Substitutions in a nanobody against a Dietzia DUF488 family protein

Our target is a DUF488 family protein from Dietzia: MSVSCLRVHDLVSGEVDPGGAHVVLVDRLWPRGVSKESFDHDEWCKDVAPSDDLRREFHHGEVDFDRFAERYREELSRNPAADEVARLTALATDGDLVLAYSAQDTEHNNAVVLADEIRANAR

The binder we start from is a nanobody: EVQLVESGGGQVETGGSLRLSCQASGSLSRLNVVAWFRQRPGKEREFVATITSSNGETTYGSSVKGRFTISRDNAKSTVYLQMNSLKPEDTAVYYCYALRRRIESWGQGTQVTVSS

The site is mostly helical. One target helix presents charged D83 and R87 alongside a largely nonpolar surface of A86, T89, A90, L91 and T93, with D94 just beyond. The nanobody covers this stretch with its three CDR loops and several framework residues, while CDR3 also reaches the target's C-terminal segment, from E117 to R123. Numbering runs sequentially along each chain and follows no antibody scheme.

Every structure and effect on binding here is a computed prediction, plausible perhaps, but unmeasured. Each mutant is made from, and compared with, the best design so far, which we call the template. Substitutions are always in the nanobody.

1. We begin with V33A in CDR1 plus R102Y and E104Q in CDR3. V33 rests against target A86, while R102 and E104 form salt bridges with target E117 and R123, respectively. The mutant ranks lower, so we keep the starting design. The nanobody now docks differently, with A33 against target H60, Y102 against F58 and A103, and Q104 hydrogen bonding to the backbone of F65. Giving up the salt bridges and some nonpolar contact together may undermine the original pose, but we cannot single out one substitution.

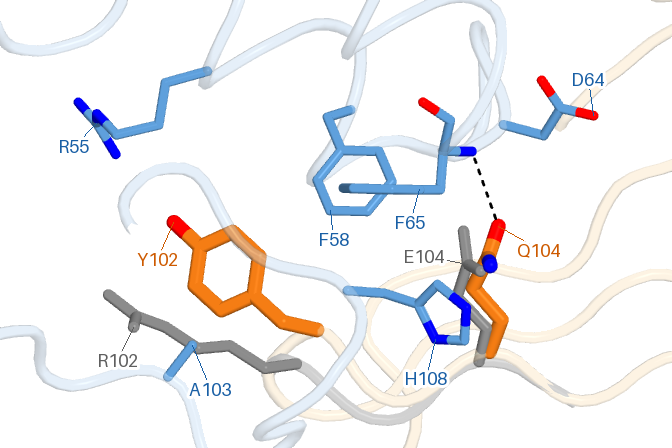
E104Q and R102Y near target F58, F65 and A103, with the old binder laid onto the new pose, old side chains in gray, new ones in orange and target residues in blue. Only one of the repeated predictions is pictured each time, with dashes for its possible hydrogen bonds; the text goes by what most predictions agree on, which may be fewer bonds.

2. Next is E57Q in CDR2. The glutamate forms a salt bridge with target R87, but also lies near the target's acidic E43 and E84. This mutant outperforms the start in silico and becomes the template. Q57 only grazes E84 and R87, which suggests that, in this background, relief from charge repulsion is worth more than the salt bridge.

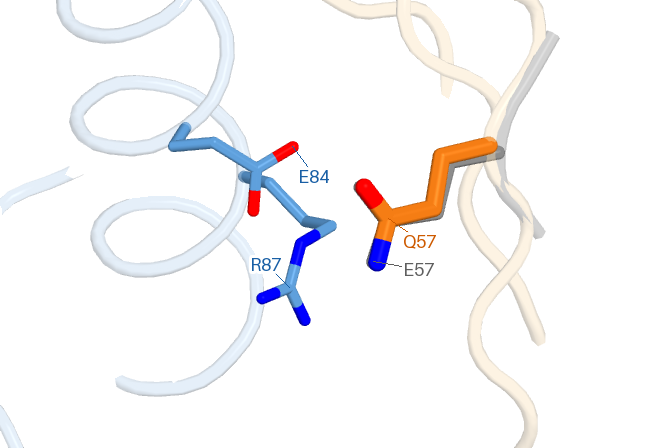
E57Q beside target E84 and R87.

3. S53F changes a CDR2 serine that has a backbone hydrogen bond to target D83. The mutant ranks far lower and has no reliable placement on the target. Phenylalanine could in principle keep a backbone bond, so the trouble may be a bulky ring that disturbs the loop.

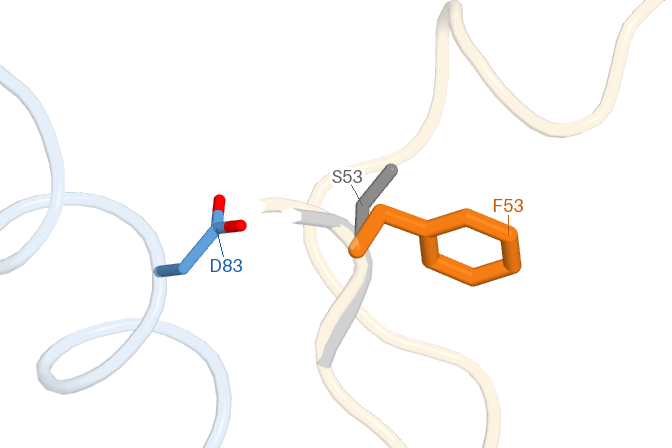
S53F with target D83.

4. Now consider T59P, also in CDR2. The threonine hydrogen bonds to target R87 and touches L91. The substitution is predicted to be very harmful, leaving the docking uncertain. Proline removes the hydroxyl and constrains the backbone, and either could matter.

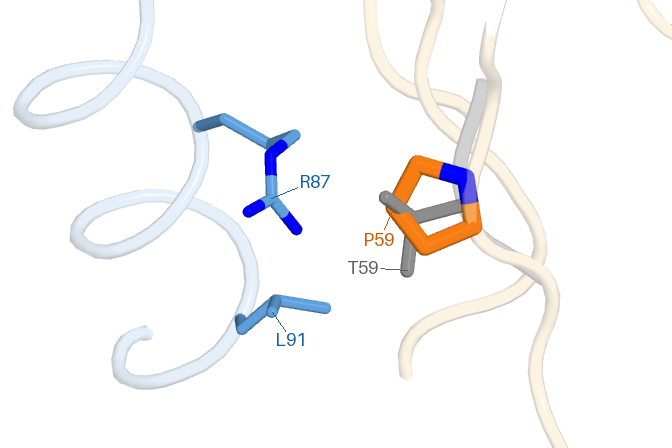
T59P overlaid on the template pose, near target R87 and L91.

5. L99V shortens a CDR3 leucine that touches target A86, T89 and N121, and so spans both parts of the site. The modelled interaction gets much weaker, and no dependable pose emerges. Valine is still hydrophobic, but it branches closer to the backbone and probably lacks the reach.

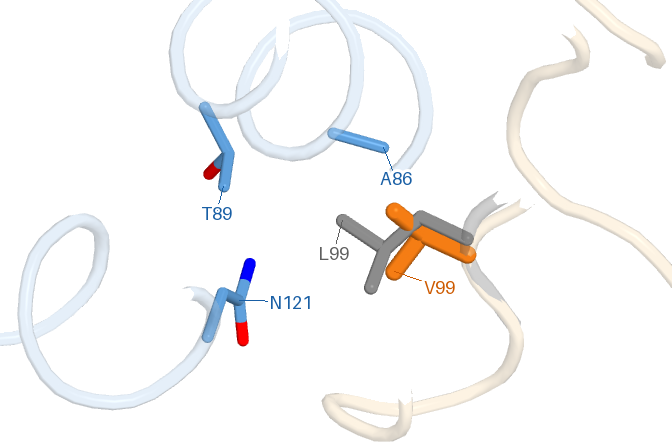
L99V among target A86, T89 and N121.

6. With S54G we return to CDR2, where the serine hydrogen bonds to target D83 through both backbone and side chain. The mutant underperforms badly in silico, and its contacts cannot be read with confidence. Glycine lacks the hydroxyl and adds flexibility, which plausibly loosens the loop around the aspartate.

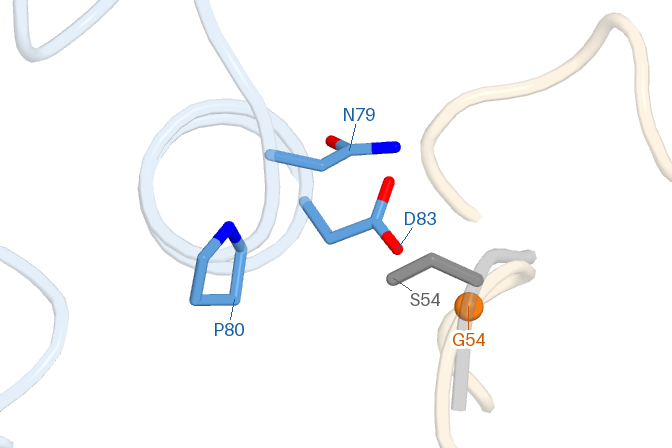
S54G near target N79, P80 and D83.

7. T50D alters a CDR2 threonine that only brushes target R87 and A90. It ranks far below the template, with no settled binding mode. You might expect aspartate to pair with R87, but burying a charge near nonpolar A90 may cost more than such a pair returns.

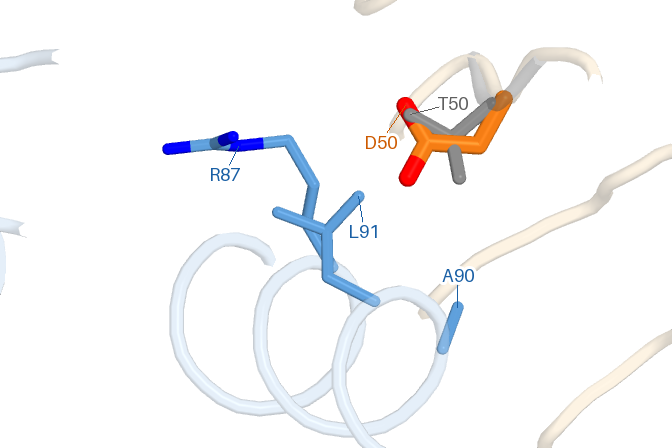
T50D on the template pose, with target R87, A90 and L91.

8. V33H replaces the CDR1 valine, which in this template lies against target A86 and R87. The prediction is that this is strongly harmful, and the complex is poorly defined. A larger, more polar ring probably fits badly where a compact aliphatic group meets the helix.

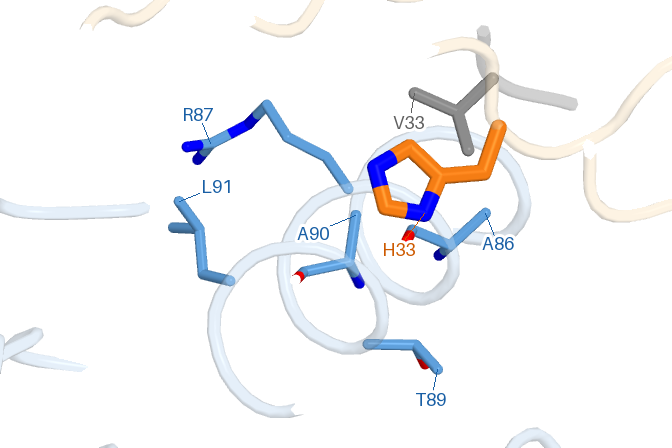
V33H superimposed on the template pose, facing target A86, R87 and A90.

9. L99R puts arginine in place of the leucine between target A86, T89 and N121. This mutant ranks much lower and finds no convincing pose. Arginine has the length that valine lacks, but it would likely bring a charge into a sheltered contact.

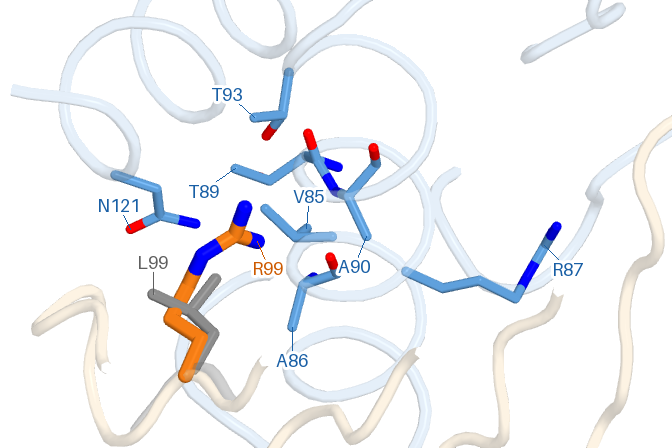
L99R in the template pose, amid target A86, T89, A90 and N121.

10. Here A35I, S54H and T59D come together. A35, in CDR1, lightly contacts target A90; S54 bonds to target D83; and T59 meets target R87 and L91. The modelled interaction becomes far weaker, with the nanobody's position unresolved. Crowding near A90, loss of the serine hydroxyl and a charge beside L91 are all candidates that this mutant cannot separate.

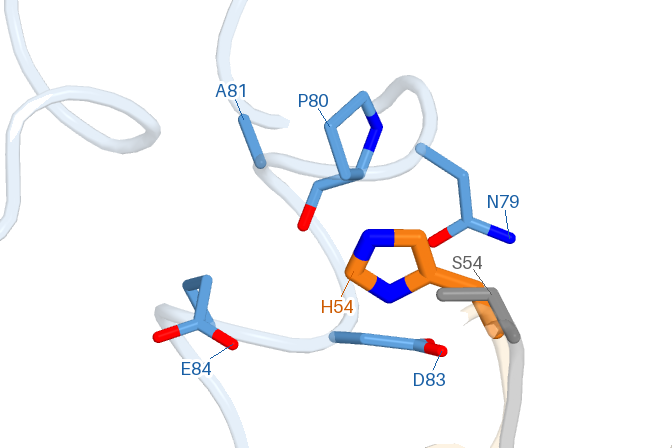
S54H overlaid on the template pose, near target N79, D83 and E84.

11. N32D swaps an amide for a carboxylate in CDR1, where the asparagine hydrogen bonds to target D83 and also touches A86. In silico, the mutant underperforms by a wide margin and yields no trustworthy complex. Since the shape hardly changes, repulsion from D83 and the loss of a hydrogen bond donor are the likely causes.

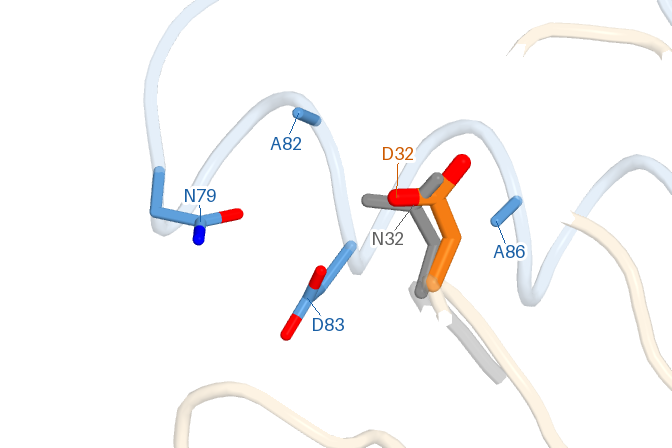
N32D on the template pose, beside target D83 and A86.

12. S54K, Q57Y and T59D all fall in CDR2. On the target, S54 holds D83, Q57 skims E84 and R87, and T59 contacts R87 and L91. The combination is predicted to be very harmful, and the pose is uncertain. Positions 54 and 59 have each proved sensitive alone, so they may account for this, and we learn little about tyrosine at 57.

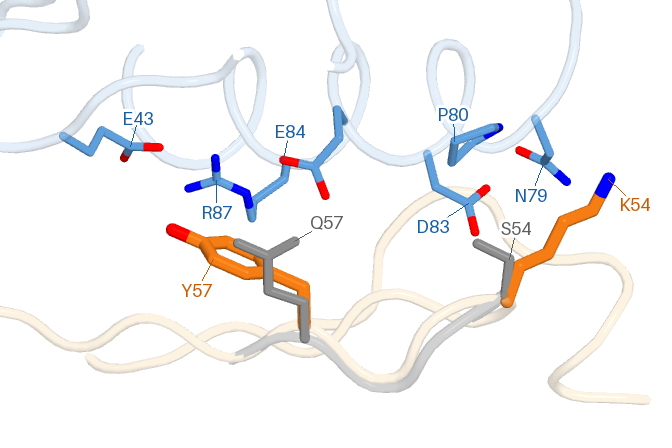
S54K and Q57Y laid onto the template pose, with target D83, E84 and R87.

13. Now we combine N32L and V33M in CDR1 with Y97F in CDR3. N32 bonds to target D83, V33 touches target A86 and R87, and Y97 rests on target A90. The mutant ranks far lower, without a clear docking arrangement. Leucine cannot replace the amide's hydrogen bond and methionine may crowd the helix, though the missing tyrosine hydroxyl could also contribute.

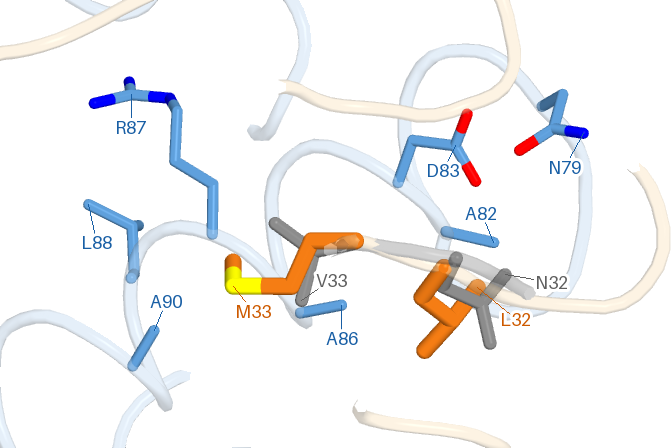
N32L and V33M in the template pose, near target D83, A86 and R87.

14. R102Y now appears alone, replacing the CDR3 arginine that forms a salt bridge with target E117. The modelled interaction gets much stronger, and this mutant, still carrying Q57, becomes the template. Y102 hydrogen bonds to E117, lies against E117, A120 and N121, and makes a backbone hydrogen bond to N121. Meanwhile the nanobody's neighbouring R101 takes over the salt bridge to E117 and touches target S77. The gain probably comes from adding an aromatic contact surface while preserving the charge pair. Notice that the same substitution was in mutant 1, where it had different company and a different outcome.

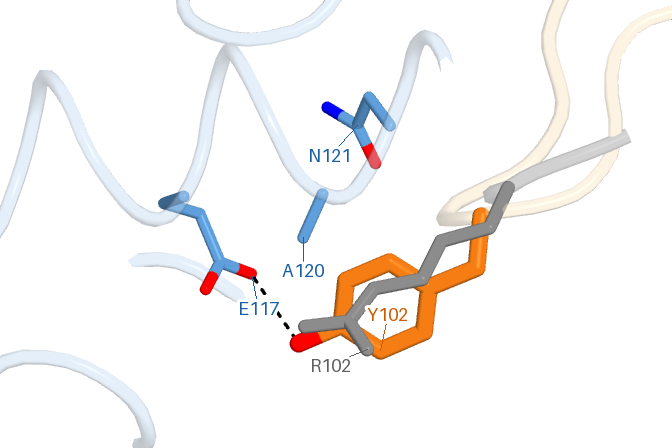
R102Y with target E117, A120 and N121.

15. L99S places a small polar residue where leucine meets target A86, T89 and N121. It ranks far below the new template and cannot be placed reliably. Together with valine and arginine, serine suggests that this position needs both leucine's reach and its nonpolar character.

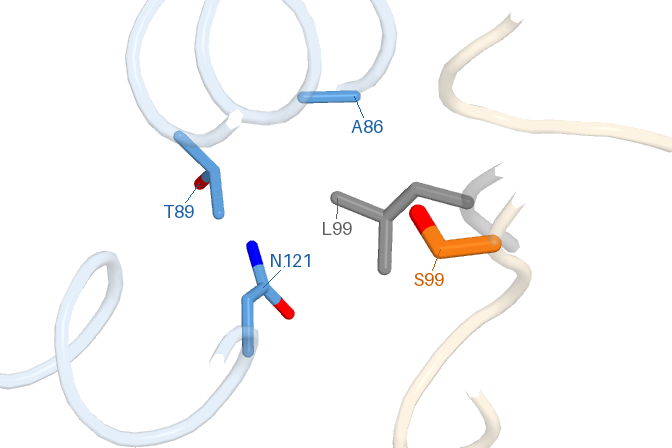
L99S superimposed on the template pose, among target A86, T89 and N121.

16. This mutant combines R30N, Q57E and E104Q. R30, in CDR1, has no persistent target contact; Q57 sits at the edge of target E84 and R87; and E104 now lies against target N121 and A122, without its original salt bridge. The mutant ranks higher and becomes the template. Q104 hydrogen bonds to the backbone of target A122 and R123, E57 regains its salt bridge with R87 while still near acidic E84, and N30 makes no lasting contact. Glutamine can donate as well as accept hydrogen bonds, which may suit exposed backbone, but the credit belongs to the set. In particular, we cannot say whether reversing E57Q helps or is merely tolerated.

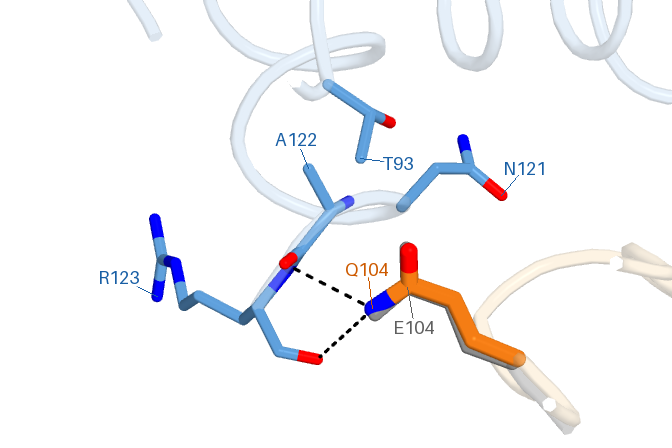
E104Q near target N121, A122 and R123.

17. Y97R exchanges the CDR3 tyrosine over target A90 for arginine. The substitution is predicted to be strongly harmful, and no well-defined complex results. Alanine's methyl group offers a charge nothing to pair with, so an aromatic face is presumably the better partner.

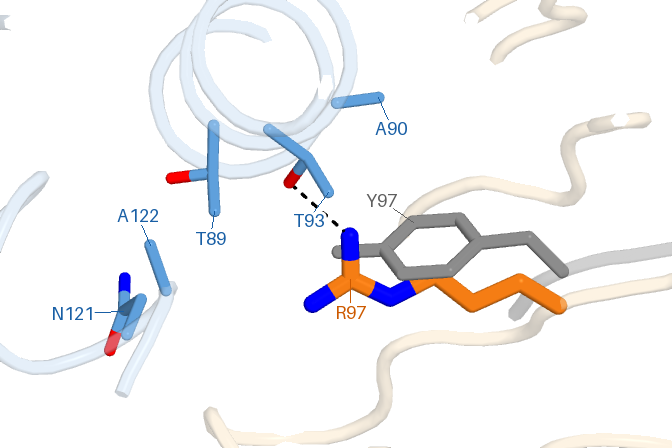
Y97R with target T89, A90 and T93.

18. Y102L replaces the tyrosine that lies along target E117, A120 and N121 and hydrogen bonds to E117 and N121. The mutant underperforms severely in silico, its pose is in doubt, and the template stays. Both arginine and tyrosine offer E117 a polar partner, whereas leucine cannot, so hydrophobicity alone seems insufficient here.

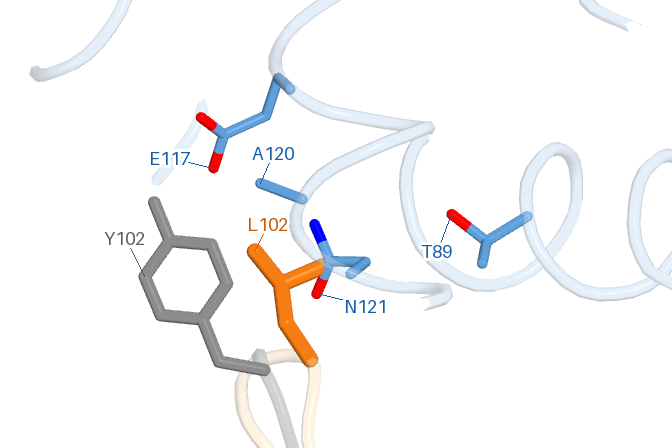
Y102L on the template pose, beside target E117, A120 and N121.

The best design overall is mutant 16: EVQLVESGGGQVETGGSLRLSCQASGSLSNLNVVAWFRQRPGKEREFVATITSSNGETTYGSSVKGRFTISRDNAKSTVYLQMNSLKPEDTAVYYCYALRRYIQSWGQGTQVTVSS

It carries R30N, R102Y and E104Q, with position 57 back at its original glutamate. It ranks far higher than the start, and its interface is predicted with confidence.

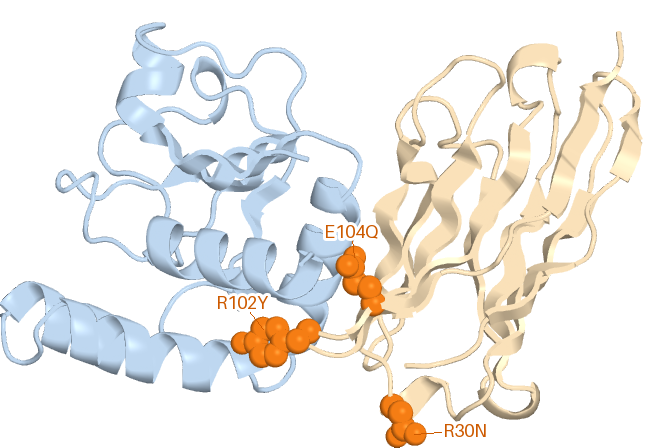
The final complex, with the target in pale blue, the nanobody in pale orange and the side chains that differ from the start as orange spheres.

So what does this target want from a binder? Around target D83, the predictions favor small, neutral hydrogen bonding residues, namely the nanobody's N32, S53 and S54. Target R87 is met by T59, with either glutamate or glutamine workable at binder position 57. The nonpolar face of the helix favors closely fitted, uncharged partners: compact V33, aromatic Y97 and leucine at 99. Framework F37, F47 and W106 extend that surface and R45 pairs with target D94, though none of these four is tested here.

At the target's C-terminal segment, the predictions favor tyrosine at binder position 102, the largest gain from a single substitution, with R101 pairing with target E117. Less certainly, they favor glutamine at 104 against the target backbone. They argue against an acid beside D83, new charges on the nonpolar face, extra bulk at binder positions 33 and 53, glycine at 54, proline at 59, a shorter side chain at 99 and a purely aliphatic one at 102.